# Antibody substitutions against a GNAT family acetyltransferase

The target, a GNAT family acetyltransferase from Lachnospiraceae: MNEIGEKETDEELLKGLISRINIADANEDVSFDVIWKDNHAAGFAFYSVDGGIKGVIPPGYGYIMEFYVEETWRRKGIGTDCVRRICERLKKVGCENIYLTSVPGSEEFWKNCGFTSTDLLDPDNGLHIWIRNI

The starting antibody Fv, numbered sequentially along each chain (H: marks heavy, L: light, and target residues have no prefix): VH: QVQLQQSGAELMKPGASVKISCKATGYRILLYSFEWVKQRPGHGLEWIGEILPATGETHYNEKFKGKATFTADKSSNTAYMQLSSLTSEDSAVYYCARRLILLYLQQRYWGQGTSVTVSS VL: DIKMTQSPSSMYASLGERVTITCKASQDVGVYLNWFQQKPGKSPKTLIYRTSNLFDGVPSRFSGSGSGQDYSLTISSLEYEDMGIYYCLQDYKSPYTFGSGTKLEIK

Here is the predicted structure of the unmutated complex.
């Protein structure tokens, strides 16, 4: 899961954001970033240095767990720029590869960010794993 | 596939405590909570509460506060529930479930259940 | 606590029939409505999450729908393997609460 296509109520979204902040605060390998545009929170990114998936992804890959850009800001380069910055940060901490799973409808976005679909399947959701070398 | 392996059946005396384990196999630690559910014959399913191993945060159904205590071990991907001061009303099958906490992928995998019998 | 009222409590249906089971919440639970199947002696098995998303490996004859307070699980063409007890669960507000179950039998 890397891009959220469904809208949440403001209350439900806030509860989810607080949860992600708490996880990032408790775990040094986990990051939660707010995407700012014009003093407005335009989205967020939740990503980590990952422990891997046995038999599928070795430990030490970067993992983009959630990535959201508010609908009014989409397709204006904000998302692509944020992914580039995430990749740079993960490279600095030693990752050479990043993986994710794409929800239906987001595949073109991730391809444009340099990710390639693989034959590997995520055992939790059955979706194809996408990988980028960095 | 994700599998949850629960500890075996327990036969207990009134007033004792029991600790039930639930181990998730081989997958990402940070993306889920462990939930606990009680099922007595004829009483349906009752949600006891949950623990999020990533933070240690717990939420209890008020009905079970003081009865159930949750812990988790991130390194072994195992959650625990302790039931204290057992009575015959605690005799049930107890399920663990693992819920993904991602906003779009909030689905559950279930353990096989642990039968607890409190002799009276 | 949010009360989940499930209907019917039991039902008989024929092979190949369309079956609908309903679940009413005492307040709006949004997308946070899930469906499970339980066969005798087995643990619950997830069918539907977030109202309408089919769990991996669940046959496409199952579907979920609804919004607000009113939700349905539908089996488009009943098969023998579909016998069992069906439960809804709201996971919008703690404590999460189950419906009382619907026992489905083939006549």
């Amino acid at each position: 899961m890397n891009e959220i296509g469904e809208k949440e109520t403001d209350e439900e979204l806030l509860k989810g954001l607080i949860s992600r902040i708490n996880i990032a605060d408790a775990n040094e390998d986990v990051s939660f970033d707010v995407i700012w545009k014009d003093n407005h929170a335009a989205g967020f990114a939740f990503y980590s240095v990952d422990g891997g998936i046995k038999g599928v992804i070795p430990p030490g890959y970067g993992y983009i767990m959630e990535f959201y850009v508010e609908e009014t800001w989409r397709r204006k380069g904000i998302g692509t720029d944020c992914v580039r910055r995430i990749c740079e940060r993960l490279k600095k901490v030693g990752c050479e590869n990043i993986y994710l799973t794409s929800v239906p409808g987001s595949e073109e976005f991730w391809k444009n960010c340099g990710f390639t679909s693989t034959d590997l399947l995520d055992p939790d959701n059955g979706l194809h794993i996408w990988i980028r070398n960095i | 596939q994700v599998q949850l392996q629960q500890s075996g059946a327990e036969l207990m005396k009134p007033g004792a405590s029991v600790k039930i384990s639930c181990k998730a196999t081989g997958y990402r630690i940070l993306l889920y909570s462990f939930e606990w559910v009680k099922q007595r014959p004829g009483h349906g399913l009752e949600w006891i509460g949950e623990i999020l191993p990533a933070t240690g945060e717990t939420h209890y159904n008020e009905k079970f506060k003081g009865k159930a205590t949750f812990t988790a071990d991130k390194s072994s991907n195992t959650a625990y529930m302790q039931l204290s001061s057992l009575t015959s009303e605690d005799s049930a099958v107890y399920y663990c479930a693992r819920r993904l906490i991602l906003l779009y992928l909030q689905q559950r995998y279930w353990g096989q259940g642990t039968s607890v019998t409190v002799s009276s | 606590d949010i009360k989940m009222t499930q209907s019917p409590s039991s039902m008989y249906a024929s092979l190949g029939e369309r079956v609908t089971i309903t679940c009413k919440a005492s307040q709006d639970v949004g997308v946070y409505l899930n469906w499970f199947q339980q066969k005798p002696g087995k643990s619950p098995k997830t069918l539907i999450y977030r109202t309408s998303n089919l769990f991996d490996g669940v046959p496409s004859r199952f579907s979920g729908s609804g919004s607000g307070q009113d939700y349905s699980l539908t089996i488009s063409s009943l098969e023998y393997e579909d016998m069992g007890i069906y439960y809804c669960l709201q996971d919008y507000k703690s404590p999460y609460t189950f419906g009382s179950g619907t026992k489905l039998e083939i006549k």

All structures and effects here are computed, by comparing modelled interfaces, and none is measured.

## Step 1

Can the H:Y27N variant out-bind the starting design?

Prediction: Yes, it can. In CDR-H1, the tyrosine lies against target loop residues I53 and P123, whereas the smaller asparagine only grazes G51 through K54. H:L31 gains contact with F46, so shedding the ring may let the CDR settle better. This variant becomes the parent.

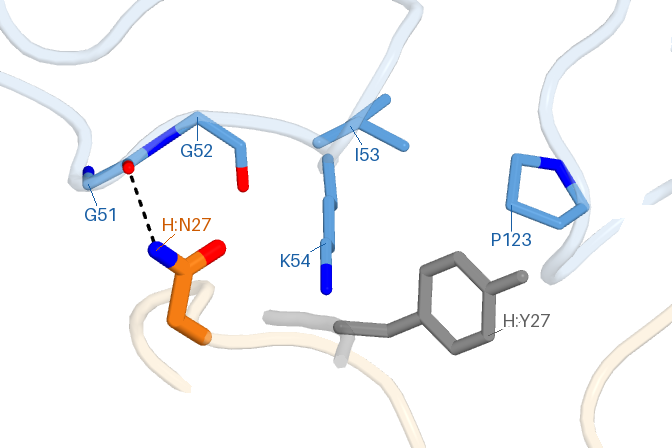
H:Y27N near G51 through K54 and P123, with the old side chain gray, the new one orange and target residues blue. Only one of the repeated predictions is pictured each time, with dashes for its possible hydrogen bonds; the discussion ignores those that don't recur across predictions.

## Step 2

What does H:L30F/H:Y104E do to affinity for the target?

Prediction: Raises it. The CDR-H1 leucine hardly reaches I23, while phenylalanine rests against both I23 and V30, plausibly filling a hydrophobic patch. In CDR-H3, a tyrosine touching N2 gives way to a glutamate that hydrogen-bonds to the M1 and N2 backbone and meets V103. H:E50 gains a salt bridge to K15, though hydrogen bonds to N27 are lost. The pair shares the credit and is carried forward.

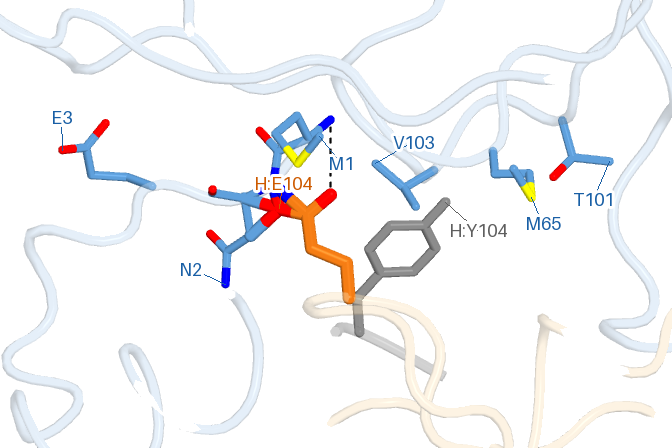
H:Y104E beside M1, N2 and V103.

## Step 3

Which way does affinity move with H:L100I/H:L102F?

Prediction: Downward. Both positions lie in CDR-H3. H:I100 keeps the leucine's contact with D124 but loses N125, and H:F102 keeps E66 but loses F46. The salt bridge to K15 also goes. Both replacements are hydrophobic, so shape is the likelier problem. The parent stays.

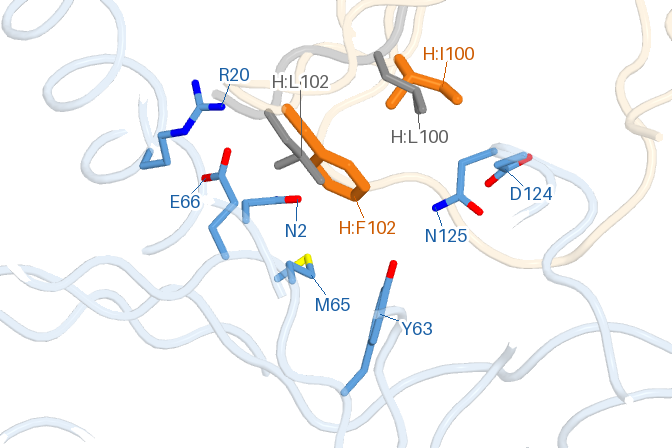
H:L100I and H:L102F among M65, E66, D124 and N125.

## Step 4

Does H:F30L/H:L100S/H:E104F favor binding or disfavor it?

Prediction: Neither, it seems. H:L30 still covers I23 and V30 and adds M65. H:S100 lets go of D124 and N125, while H:F104 trades the glutamate's contacts for I4. H:L31 shifts from Y63 to R20, F46 and E66. Gains and losses may cancel, and the parent is retained.

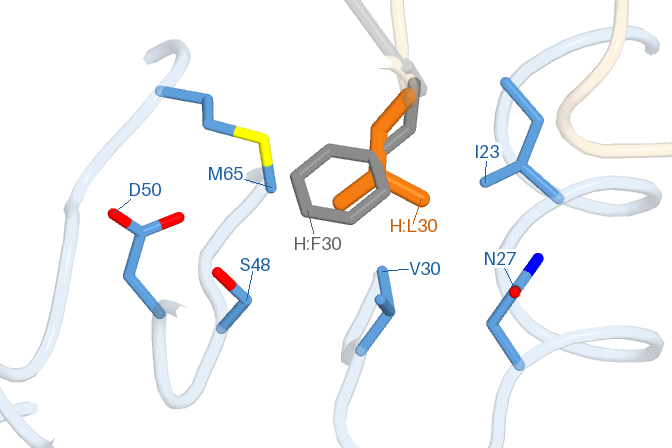
H:F30L near I23, V30 and M65.

## Step 5

Can the H:F30L/H:R99K variant out-bind the parent?

Prediction: No, it falls short. This time H:L30 only brushes I23, N27 and V30, suggesting that leucine fills the patch less dependably than phenylalanine. H:L102 loses F46 and H:E104 loses M1. Neither arginine nor lysine at H:99 holds a lasting target contact, so any effect there is probably indirect. The parent is unchanged.

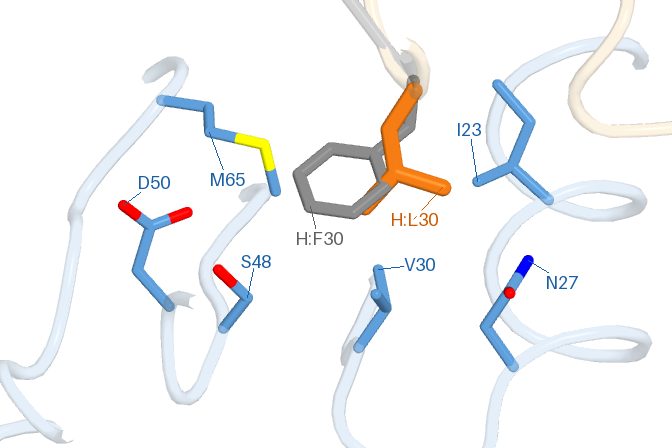
H:F30L beside I23, N27 and V30.

## Step 6

What happens to affinity with H:R98K/H:L103N/H:E104L?

Prediction: It drops. At the base of CDR-H3, lysine preserves the salt bridge to D124 but lacks arginine's packing and hydrogen bond to that residue's backbone. H:N103 keeps the main-chain hydrogen bond to E66, while H:L104 touches only V103. Hydrogen bonds to N27 return, but apparently too little is regained. The parent stays.

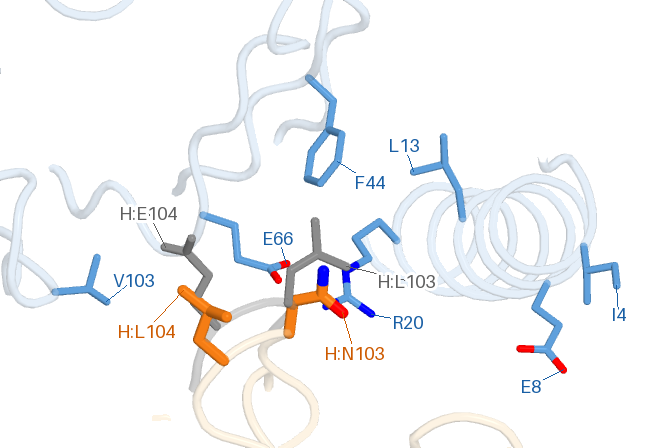
H:L103N and H:E104L near I4, E66 and V103.

## Step 7

In which direction does H:L100V/H:I101M move affinity?

Prediction: Sharply downward. In the parent, H:L100 lies against D124 and N125, and the H:I101 backbone hydrogen-bonds to R20. The variant cannot be placed reliably, so contacts cannot explain the loss. Valine, like isoleucine in step 3, branches close to the backbone and might distort CDR-H3, but methionine could also be responsible. Neither is kept.

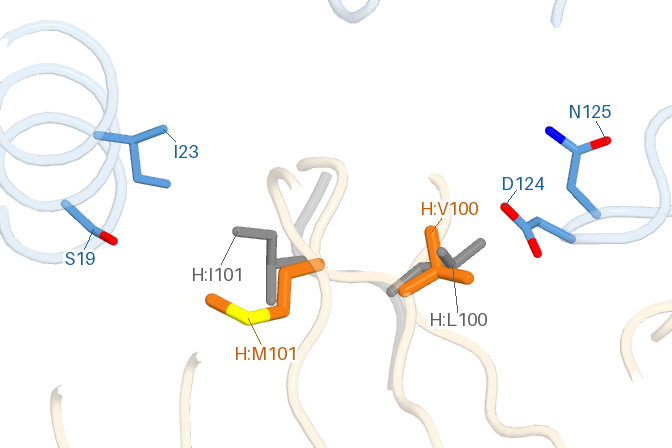
H:L100V and H:I101M near S19, I23, D124 and N125.

## Step 8

Does H:L31I/H:T55I/L:Y96F help binding or hinder it?

Prediction: Helps it. In CDR-H2, isoleucine meets the same helix residues as threonine, N22 and I23, but offers a more hydrophobic surface that may suit I23. H:I31 retains M65 and gives up Y63. In CDR-L3, tyrosine skims E12 and K15, and phenylalanine only E12. With the K15 salt bridge also lost, the contacts do not readily explain the gain. All three substitutions enter the parent.

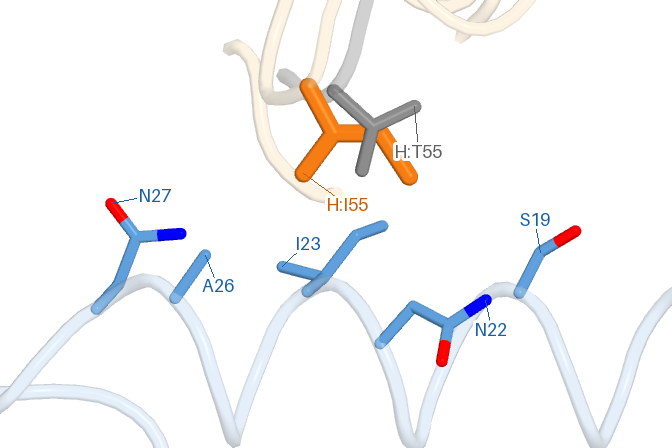
H:T55I beside N22 and I23.

## Step 9

Can the H:R28I/H:R98M/L:Y32F variant bind more tightly than the parent?

Prediction: No, it falls far short, and no trustworthy pose emerges. In the parent, H:R28 in CDR-H1 forms salt bridges with D122 and D124, hydrogen-bonds to Y63 and Y99, and leans on I53. H:R98 also pairs with D124. Neutral replacements cannot balance this acidic loop, a likelier cause than the change at L:Y32 in CDR-L1, which has no stable contact. The parent stands.

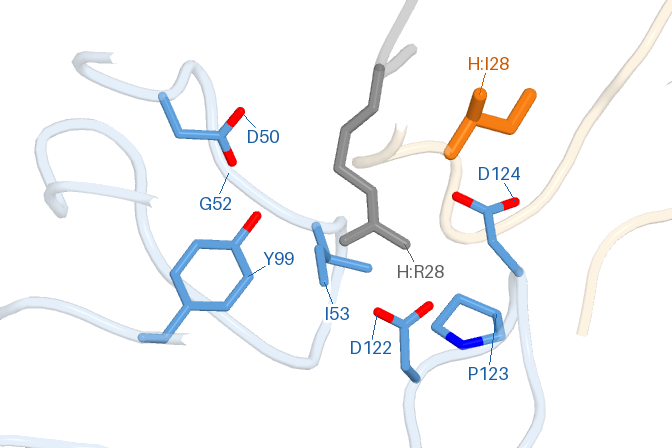
H:R28I, overlaid on the parent's pose, near Y99, D122 and D124.

## Step 10

What does H:F30S/H:L105Y do to affinity?

Prediction: Lowers it greatly. Small, polar serine abandons the phenylalanine's contacts with I23, N27 and V30. In CDR-H3, tyrosine meets V103, N125 and L127 just as leucine does. The pose shifts, and L:Y32 gains a hydrogen bond to E8. Emptying the hydrophobic patch is the more evident cause, although the tyrosine's bulk may contribute. The parent stays.

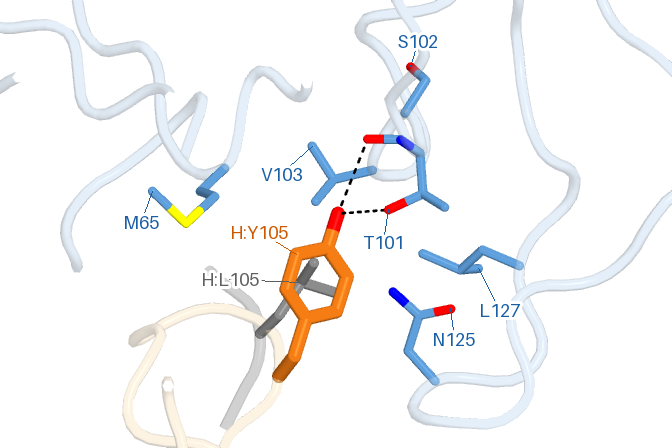
H:L105Y among V103, N125 and L127.

## Step 11

Which way does affinity go with H:F30I/H:L102G/L:S94T?

Prediction: Steeply downward. Isoleucine lacks the reach of the ring that spans I23, N27 and V30, and glycine removes the side chain lying against E66 while probably loosening CDR-H3. L:S94, in CDR-L3, has no persistent contact to lose. With no dependable pose for the variant, these explanations are tentative. The parent is retained.

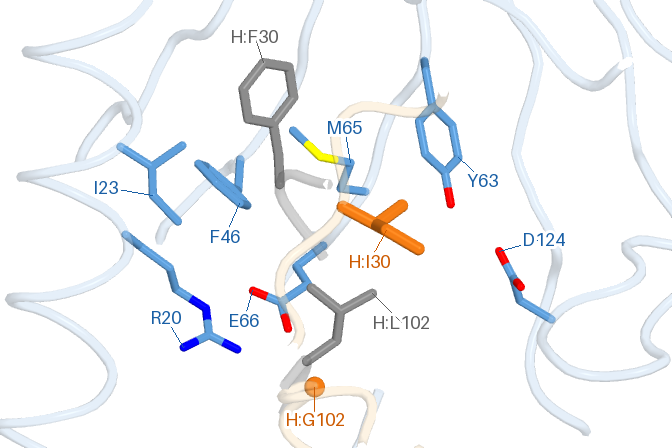
H:F30I and H:L102G near I23, F46, M65 and E66.

## Step 12

Does H:R28G/H:I55V/H:L102I favor binding or disfavor it?

Prediction: Strongly disfavors it, and the variant's placement is again uncertain. Glycine removes the side chain that pairs with D122 and D124, probably the largest cost. Valine also trims the residue against N22 and I23, and isoleucine reshapes the one against E66. None is carried forward.

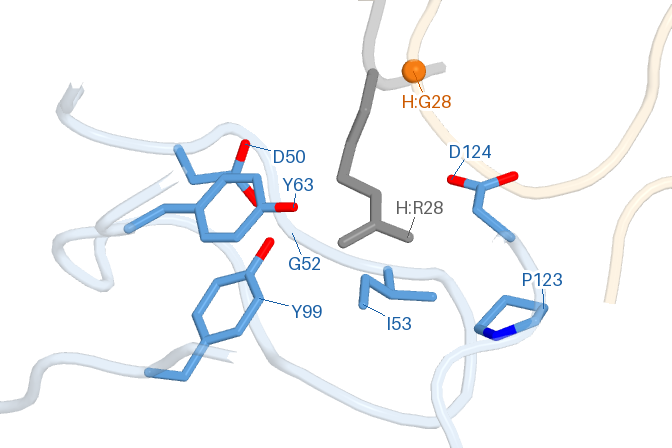
H:R28G, overlaid on the parent's pose, near Y63, Y99 and D124.

## Step 13

Can the H:L100N/L:Y32F variant out-bind the parent?

Prediction: Yes, it can. Asparagine gives up the leucine's contacts with D124 and N125, and neither ring at L:32 engages the target consistently. The benefit therefore looks indirect: H:L52 meets I23, H:L103 meets I4, and L:D28 forms a salt bridge with K7. These may outweigh the lost contacts, which include H:R28's hydrogen bond to Y63 and H:L105's contact with V103. Both substitutions join the parent.

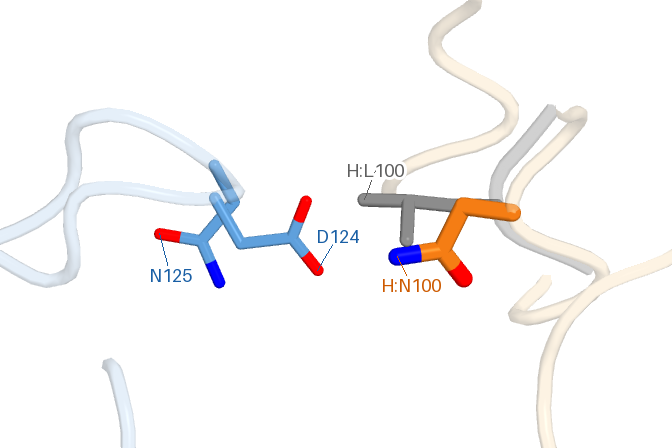
H:L100N beside D124 and N125.

## Step 14

What does H:R28Q do to affinity?

Prediction: Lowers it greatly. Glutamine hydrogen-bonds to D50 but loses the salt bridges to D122 and D124, the hydrogen bond to Y99, and the packing against I53 and Y63. This lone substitution isolates the arginine's importance and suggests that polarity cannot replace its charge and reach. The parent stays.

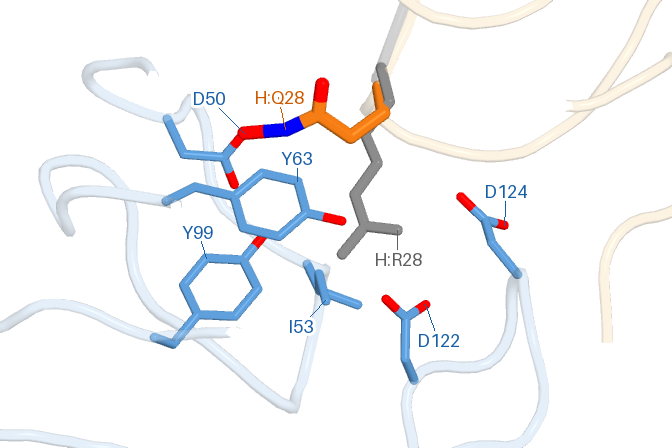
H:R28Q among D50, Y99, D122 and D124.

## Step 15

Which direction does affinity take with H:R28H/H:L105V/L:V29I?

Prediction: Downward. Histidine keeps I53, Y63 and Y99 and hydrogen-bonds to D50, but forms no salt bridge. Those retained contacts may explain why the drop is milder than with glutamine. H:V105 only grazes N125, where leucine sits firmly. In CDR-L1, L:I29 loses valine's faint touch on K7, and the neighboring L:D28 salt bridge disappears. The parent is unchanged.

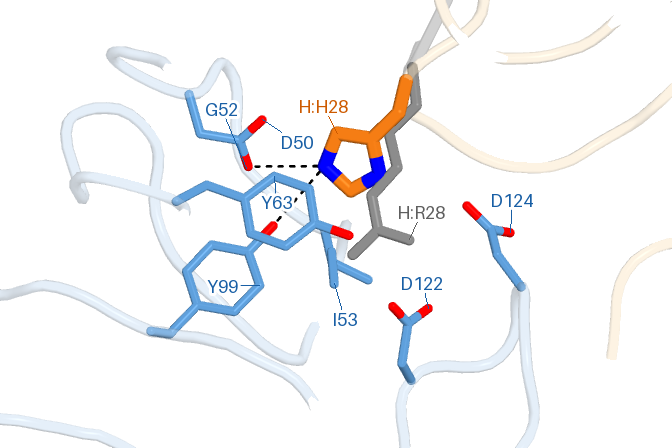
H:R28H among D50, I53, Y63 and Y99.

## Step 16

Does H:I101W/H:Q107N help binding or hinder it?

Prediction: Hinders it severely. Tryptophan presses against R20, I23 and F46, but the backbone hydrogen bond to R20 is lost. Further along CDR-H3, the shorter asparagine bonds to the backbone of D124 instead of N125. H:L52 loses I23 and L:D28 loses K7, so the rearranged loop may unsettle the wider interface. The parent stands.

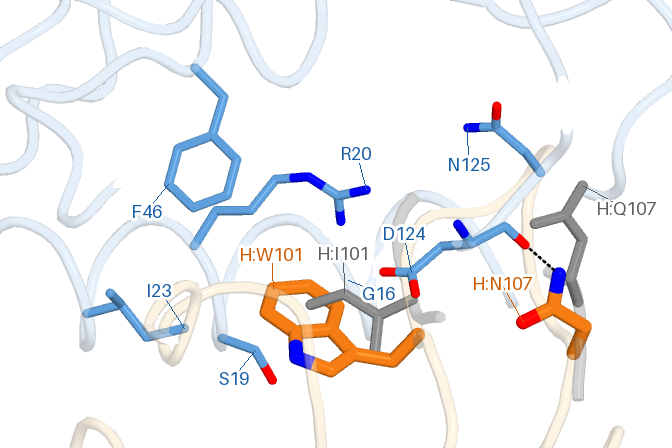
H:I101W and H:Q107N near R20, I23, F46, D124 and N125.

## What the target wants

The best design comes from step 13. It carries H:Y27N/H:L30F/H:L31I/H:T55I/H:L100N/H:Y104E/L:Y32F/L:Y96F, has a confidently modelled interface, and is predicted to bind far better than the start.

Its sequence: VH: QVQLQQSGAELMKPGASVKISCKATGNRIFIYSFEWVKQRPGHGLEWIGEILPAIGETHYNEKFKGKATFTADKSSNTAYMQLSSLTSEDSAVYYCARRNILLELQQRYWGQGTSVTVSS VL: DIKMTQSPSSMYASLGERVTITCKASQDVGVFLNWFQQKPGKSPKTLIYRTSNLFDGVPSRFSGSGSGQDYSLTISSLEYEDMGIYYCLQDYKSPFTFGSGTKLEIK

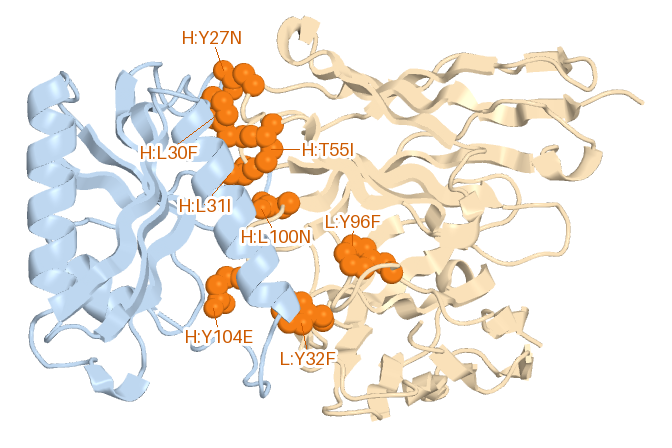
The final complex, with the target pale blue, the binder pale orange and side chains that differ from the start as orange spheres.

The predictions most clearly favor arginine at H:28, pairing with D122 and D124 while reaching I53, Y63 and Y99. Arginine at H:98 appears to support it at D124. They also favor hydrophobic cover around I23 and V30, with phenylalanine at H:30, leucine at H:52 and isoleucine at H:55, alongside H:I31 against M65. Asparagine is preferred to tyrosine at H:27.

In CDR-H3, the favored designs keep backbone hydrogen bonds from H:I101 to R20 and from H:L103 to E66. Leucine suits H:102, against F46, M65 and E66, and H:105, against N125. Glutamate fits H:104, and H:100 can be polar without touching the target. The light chain adds L:D28 at K7 and L:Y92 and L:K93 at E12.

The predictions argue against losing the charge at H:28. More tentatively, since these substitutions come in combinations, they disfavor serine or isoleucine at H:30, valine or isoleucine at H:100, and replacing H:R98, H:I101 or H:L102.